Student: The target is baseplate assembly protein GpJ, from Pseudomonadota: MVENALNSENVRPVADRLTVRSAEIIPYRVEATIFLYPGPEAEPVMAAAKASLQKYIASQTRLGRDIRRSAIFAALHVEGVQRVELASPLADVVLNKTQAASCTQWSVTNGGTDE

The starting design is a 94-residue minibinder: SAEEKELNALFKRVFGNAAEFDDNAAGMSKAEQKKALREILATLVEYIRLAKKIGKLKDARSMKKEFAAYFNSRAEEYNLDDFKKEQKKVLKEN

The predicted pose of the binder on its target:
Amino acid sequence: MVENALNSENVRPVADRLTVRSAEIIPYRVEATIFLYPGPEAEPVMAAAKASLQKYIASQTRLGRDIRRSAIFAALHVEGVQRVELASPLADVVLNKTQAASCTQWSVTNGGTDE
Amino acid sequence: SAEEKELNALFKRVFGNAAEFDDNAAGMSKAEQKKALREILATLVEYIRLAKKIGKLKDARSMKKEFAAYFNSRAEEYNLDDFKKEQKKVLKEN
Repeated sequence: MVENALNSENVRPVADRLTVRSAEIIPYRVEATIFLYPGPEAEPVMAAAKASLQKYIASQTRLGRDIRRSAIFAALHVEGVQRVELASPLADVVLNKTQAASCTQWSVTNGGTDE
Repeated sequence: SAEEKELNALFKRVFGNAAEFDDNAAGMSKAEQKKALREILATLVEYIRLAKKIGKLKDARSMKKEFAAYFNSRAEEYNLDDFKKEQKKVLKEN
């Protein structure tokens, strides 16, 4: 059981020996629309894109793991996808060693076929 | 079609190489960084030209916009002013 800080040791521990702090959590969202090539069934393509994105999100939930737009585009571009529009995050989420990213919401919308 | 498959392969190459650059660039020399970014830029130009050739103009515009921001950001991050000027000229011409 982690002793909570209130009975703390409010007395500050020796700071130069041990300072334990929670990681700072930086929230982000993924909002994407994918456009499919004309032809076969959309549902397997949509499921594959969502699974690939979820895998990327899970792999990046560690300290200092950046969230990159380029990697999100790569994850979503599974077989059958023609184009991806990524509305969020608007910019890369670049983290230092004491920060971790947390995806609070993601959505992948079928934009249909594109001319 | 064969062109759509090639376009998809170029898409995957451009973004895959960009992601790999982002994972590894801190350990590269400036010469290595410029070489890697130039290779990504060349592959992007192939993508843009093919997309325009086969009438996928939205695809070309979307990729051009995304990579203009990407190249500006990485050229600034790694102090690659000559590449920054170079990529702007190349994208303007394509």

How does it sit on the target?

Tutor: Binding has not been measured, so the structures and outcomes here are all computed predictions. The binder uses helices 1 and 3. Helix 1 lays Phe11 against target His77, and Phe15 against target Ser70, Phe73 and Ala74. Helix 3 supplies salt bridges, pairing Asp59, Glu66 and Arg74 with target Arg83, Arg69 and Asp92, respectively. Each trial makes a substitution in the binder and is compared with the parent sequence, the best design so far.

Student: Binder Lys12, in helix 1, rests against target His77. Is K12G harmful or helpful to the complex?

Tutor: Helpful, by prediction, so it enters the parent sequence. Glycine only grazes target His77. Binder Phe11 gains contact with target Val84, while binder Glu4 leaves target Tyr37. Removing the long side chain may let the helix settle more favorably.

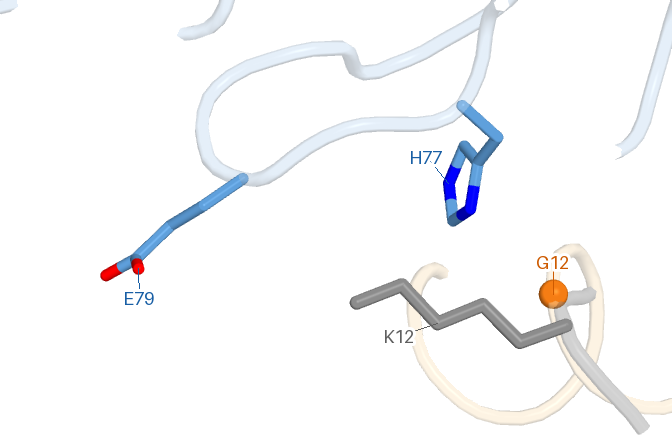
K12G near target His77 and Glu79, with the old side chain gray, the new one orange and target residues blue. Here and below, any dashes link polar atoms that lie close in one sampled model; the text follows the consensus of the predictions, so the two can differ.

Student: Binder Asp22, in helix 1, touches target Arg68 and hydrogen-bonds to target Ser70. Would D22G bind more weakly than the parent sequence, or more strongly?

Tutor: More weakly, the prediction says. Glycine hardly reaches the arginine and loses the hydrogen bond, which probably explains the decline. Binder Asp59 also loses its hydrogen bond to target Gln82.

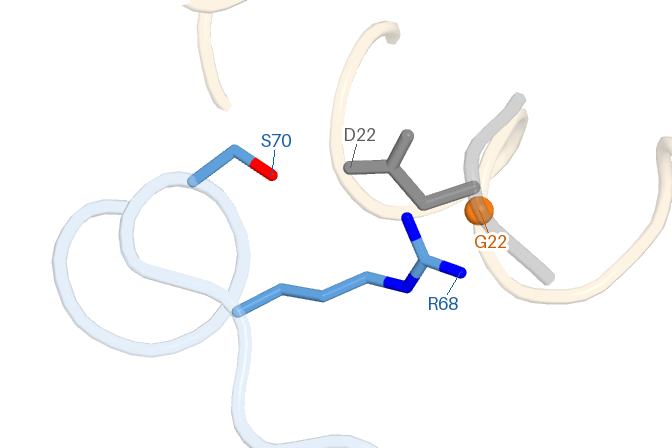
D22G beside target Arg68 and Ser70.

Student: Binder Lys92, in helix 4, has no lasting contact with the target. Is K92R worth it?

Tutor: Not for binding; no change is expected. Arginine keeps the positive charge and likewise stays off the interface. Binder Phe15 loses contact with target Ser70, apparently at little cost.

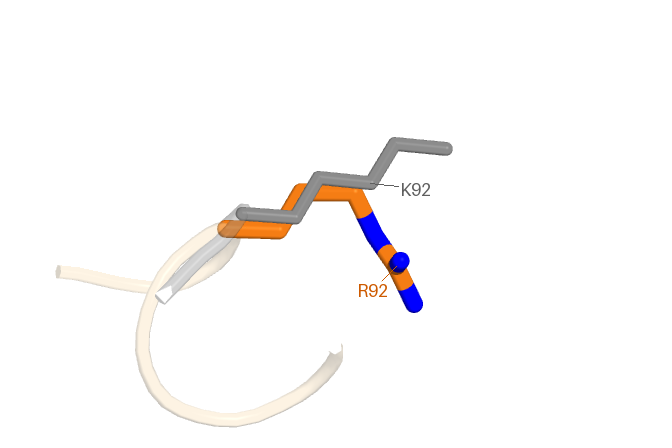
K92R, with no target residue close enough to show.

Student: Binder Glu66, in helix 3, forms a salt bridge with target Arg69 and lies against target Phe73. Is E66N good or bad for binding?

Tutor: Bad, with a large predicted loss. Asparagine still meets the ring but has no charge to pair with the arginine, the likely cause. Binder Phe15 and Asp59 also lose packing against target Ser70 and Arg83, respectively.

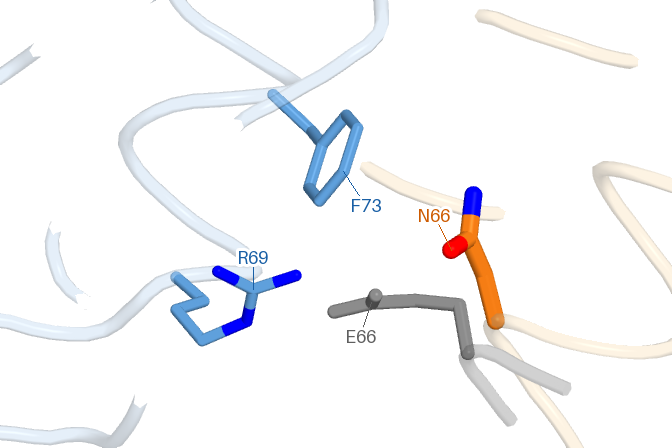
E66N beside target Arg69 and Phe73.

Student: What is the verdict on E66I, replacing that same glutamate?

Tutor: Detrimental, and heavily so in the prediction. Isoleucine keeps contact with target Phe73, and a backbone hydrogen bond appears between binder Asn8 and target His77. Neither seems to repay the missing salt bridge.

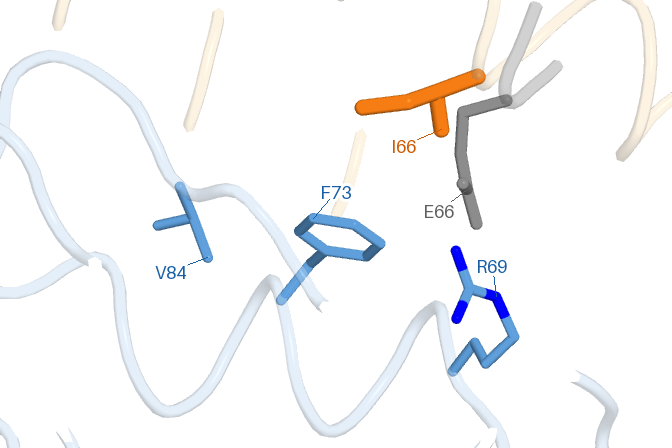
E66I with target Arg69, Phe73 and Val84.

Student: Binder Gly16, in helix 1, just brushes target Ala74. What would you anticipate from G16F?

Tutor: A decline in predicted binding. Phenylalanine also only brushes that alanine, so the large ring adds no real packing. The contacts don't explain the loss.

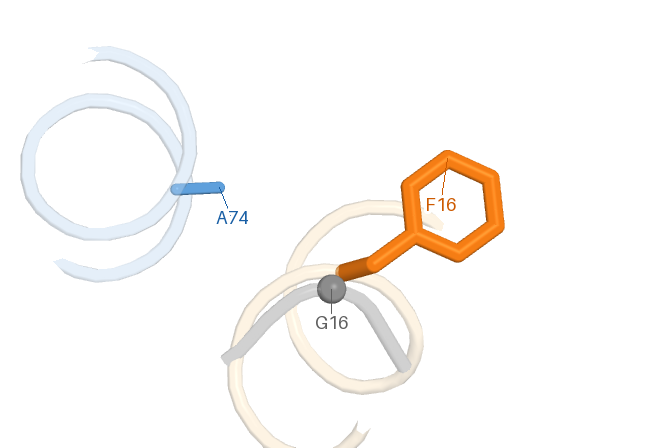
G16F near target Ala74.

Student: Binder Arg74, in helix 3, pairs with target Asp92 but sits near the like charge of target Arg68. Is R74Q harmful or helpful?

Tutor: Harmful, by a wide predicted margin. Glutamine removes the repulsion but scarcely touches target Arg68. It probably suffers from giving up the salt bridge without forming anything in its place.

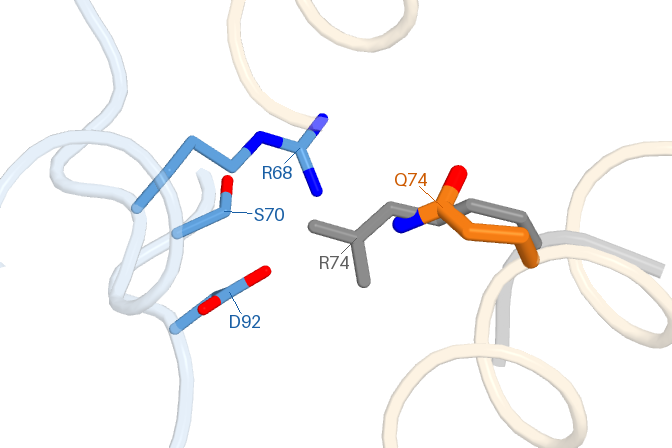
R74Q with target Arg68, Ser70 and Asp92.

Student: Back at binder Glu66, the partner of target Arg69 and Phe73, would E66D bind more weakly or more strongly?

Tutor: Much more weakly, as modelled. No reliable placement of the binder emerges, so its contacts can't be read. Aspartate keeps the charge but is one carbon shorter, which suggests that reach matters too.

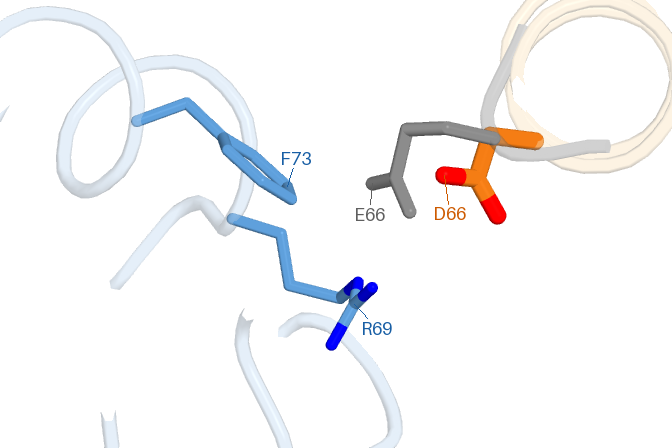
E66D with target Arg69 and Phe73.

Student: Binder Ala19, in helix 1, sits against target Ala71. Is A19Y worth making?

Tutor: Probably not; binding is predicted to fall sharply. Tyrosine keeps that contact and reaches target Tyr56, but binder Phe11 and Asp59 lose packing against target Val84 and Arg83, respectively. The bulky ring may shift the binder out of its seat.

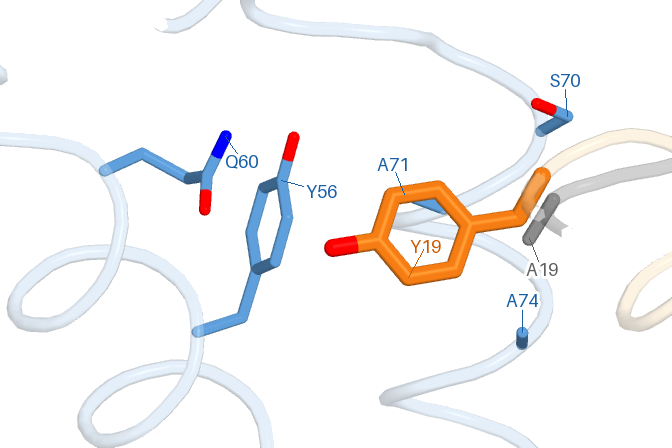
A19Y among target Tyr56, Gln60, Ser70, Ala71 and Ala74.

Student: Is E66L good or bad, given the binder glutamate's contacts with target Arg69 and Phe73?

Tutor: Bad; computed binding is far poorer. Leucine lies against the ring, but the salt bridge goes, as does binder Phe15's contact with target Ser70. Hydrophobic packing alone appears insufficient here.

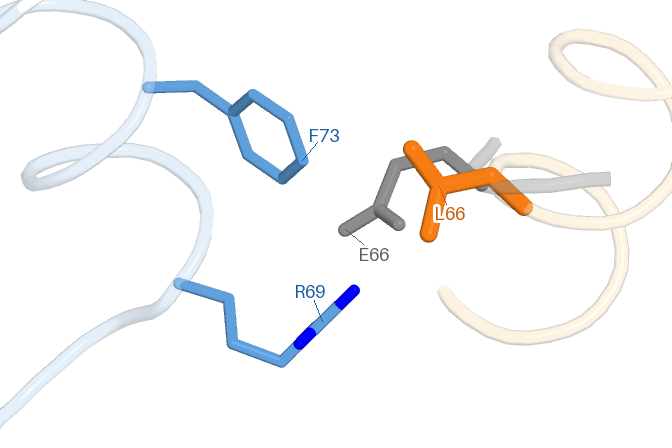
E66L beside target Arg69 and Phe73.

Student: Binder Leu44, in helix 2, makes no consistent target contact. Your verdict on L44V?

Tutor: Beneficial in the prediction, so it joins K12G in the parent sequence. Valine also stays off the target, and binder Phe15 loses contact with target Ser70. That doesn't explain the gain, though a smaller side chain might adjust how the binder's helices fit together.

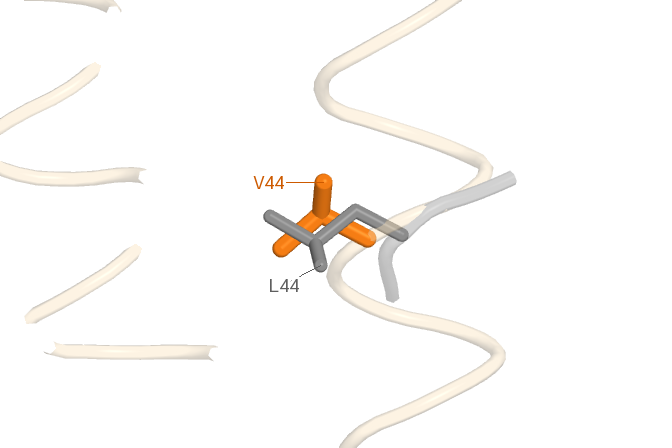
L44V, with no target residue near enough to draw.

Student: Binder Phe15 now rests on target Phe73 and Ala74. What outcome would you expect from F15L?

Tutor: A steep predicted decline. Leucine keeps those neighbors and adds target His77, yet binder Phe11 comes away from target Arg83 and Val84, and binder Ala19 from target Ser70. Helix 3 gains some packing, but the broad aromatic ring may be needed to seat helix 1.

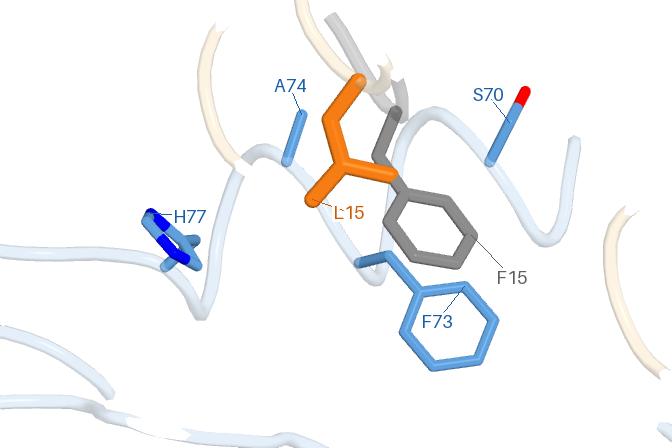
F15L among target Ser70, Phe73, Ala74 and His77.

Student: In this parent sequence, binder Asp22 still meets target Arg68 and Ser70, and lies near the like-charged target Asp92. Is D22G harmful or helpful here?

Tutor: Harmful again, as computed. Glycine makes only glancing contact with the arginine and loses the hydrogen bond to the serine. Those interactions seem to outweigh any relief from charge repulsion.

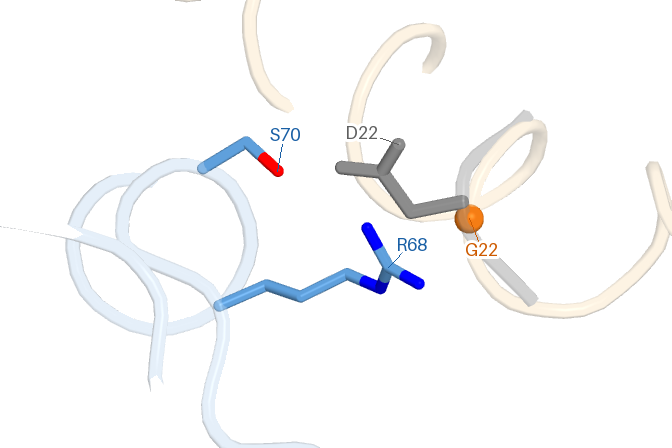
D22G near target Arg68 and Ser70.

Student: Binder Glu66 still engages target Arg69 and Phe73. With L44V in place, would E66N bind more weakly or more strongly?

Tutor: Far more weakly, by prediction. The salt bridge disappears, and now asparagine hardly meets the ring either. The need for glutamate appears to hold in both backgrounds.

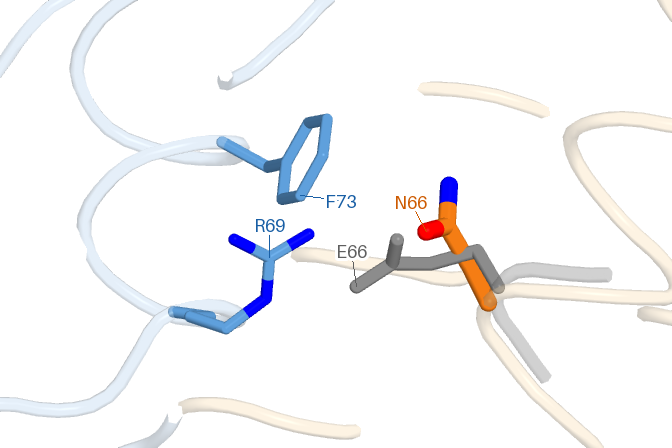
E66N with target Arg69 and Phe73.

Student: I'm thinking about G16Q, where the binder's glycine skims target Ala74. Is it worth it?

Tutor: Not for binding; no change is expected, so glycine stays. Glutamine makes the same faint contact. This flexible polar chain is tolerated where phenylalanine is not, so the position apparently need not be tiny.

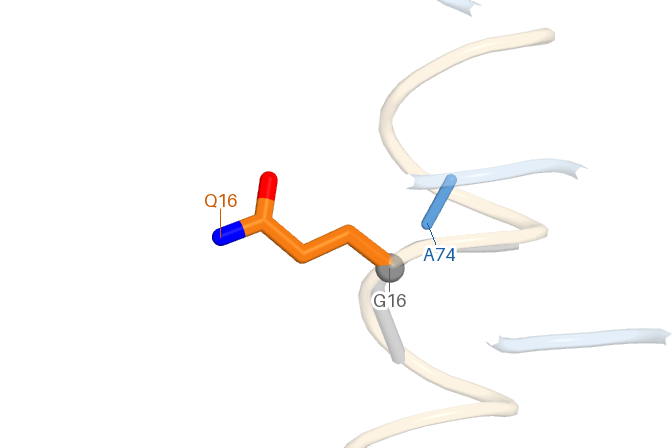
G16Q near target Ala74.

Student: E66R reverses the charge of the binder glutamate that meets target Arg69 and Phe73. Good or bad?

Tutor: Bad, with a large drop predicted. Arginine still touches the ring but cannot pair with another arginine, probably the main cost. Binder Asn8 also loses a hydrogen bond to target Tyr37, and a new salt bridge from binder Lys56 to target Glu115 doesn't compensate.

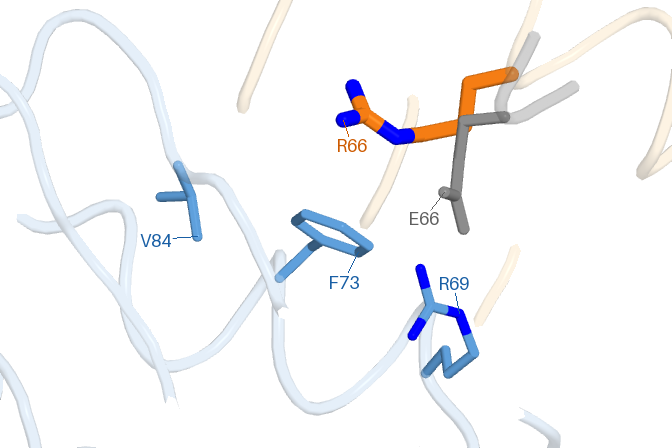
E66R with target Arg69, Phe73 and Val84.

Student: Binder Tyr78, in helix 3, has no persistent target contact. What is the verdict on Y78E?

Tutor: Neutral, as modelled, and tyrosine stays. Glutamate finds no steady partner either, which may be why such different chemistry matters so little.

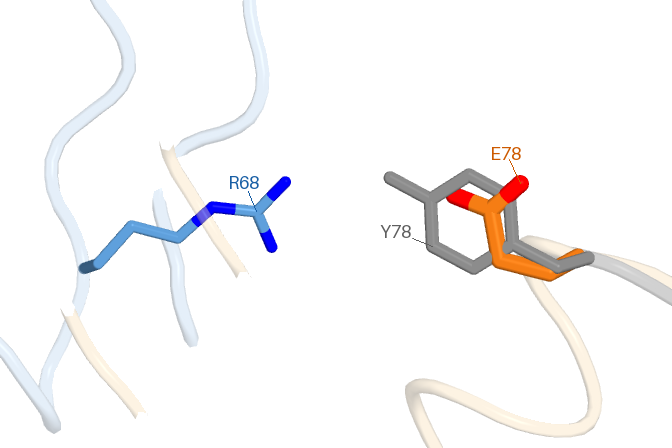
Y78E with target Arg68.

Student: Binder Phe11 lies against target His77, Arg83 and Val84. What would you anticipate from F11Y?

Tutor: A predicted improvement, and the parent sequence takes it up. Tyrosine keeps the packing against target His77 and Arg83 and hydrogen-bonds to the backbone of target Val84. Its hydroxyl plausibly anchors the ring to that strand. Binder Ser62 also gains a hydrogen bond to target Glu85.

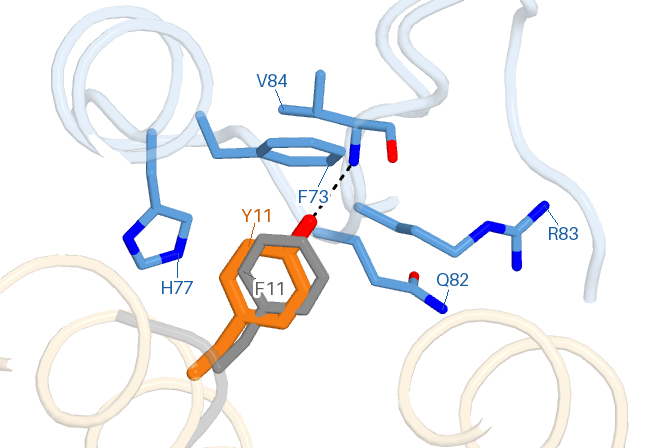
F11Y among target Phe73, His77, Gln82, Arg83 and Val84.

Student: Binder Arg74 still bridges to target Asp92 beside target Arg68. Is R74Y harmful or helpful?

Tutor: Neither; the prediction is roughly neutral, so arginine stays. Tyrosine trades the salt bridge and the repulsion for a hydrogen bond to target Arg68, which may be the compensation glutamine lacks. Meanwhile, binder Glu77 loses its salt bridge to that arginine, and binder Asp22 its hydrogen bond to target Ser70.

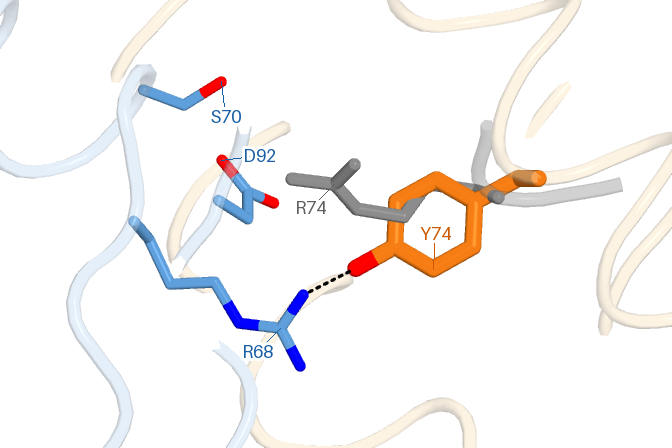
R74Y with target Arg68, Ser70 and Asp92.

Student: Which design is best overall?

Tutor: F11Y+K12G+L44V, which is predicted to be far better than the start and has a confidently modelled interface. Its sequence is: SAEEKELNALYGRVFGNAAEFDDNAAGMSKAEQKKALREILATVVEYIRLAKKIGKLKDARSMKKEFAAYFNSRAEEYNLDDFKKEQKKVLKEN

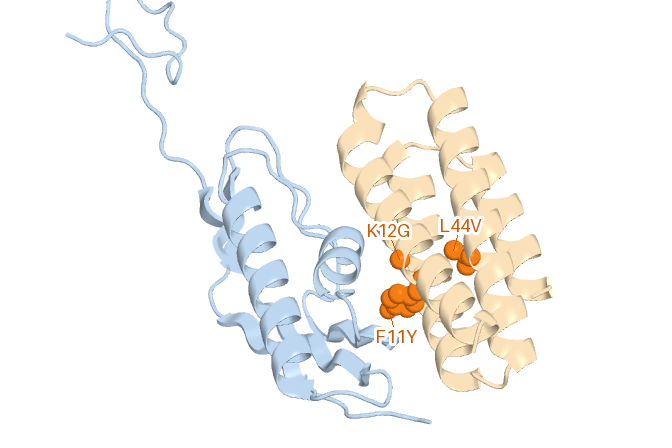
The final complex, with the target pale blue, the binder pale orange and side chains that differ from the start as orange spheres.

Student: So what does this target want from a binder?

Tutor: On binder helix 3, the predictions favor glutamate at 66, apparently for both the charge and the reach to meet target Arg69. Shorter, hydrophobic and positive replacements all fare much worse. Position 74 seems to need a side chain that secures a polar partner, either arginine with target Asp92 or tyrosine with target Arg68.

On binder helix 1, they favor tyrosine at 11 for the backbone of target Val84, glycine over lysine at 12, phenylalanine at 15 against target Phe73 and Ala74, a small alanine at 19, and aspartate at 22 for target Arg68 and Ser70. Away from the interface, valine is preferred to leucine at 44. They argue against bulky rings at 16 and 19, leucine at 15, glycine at 22, glutamine at 74, and giving up the glutamate at 66.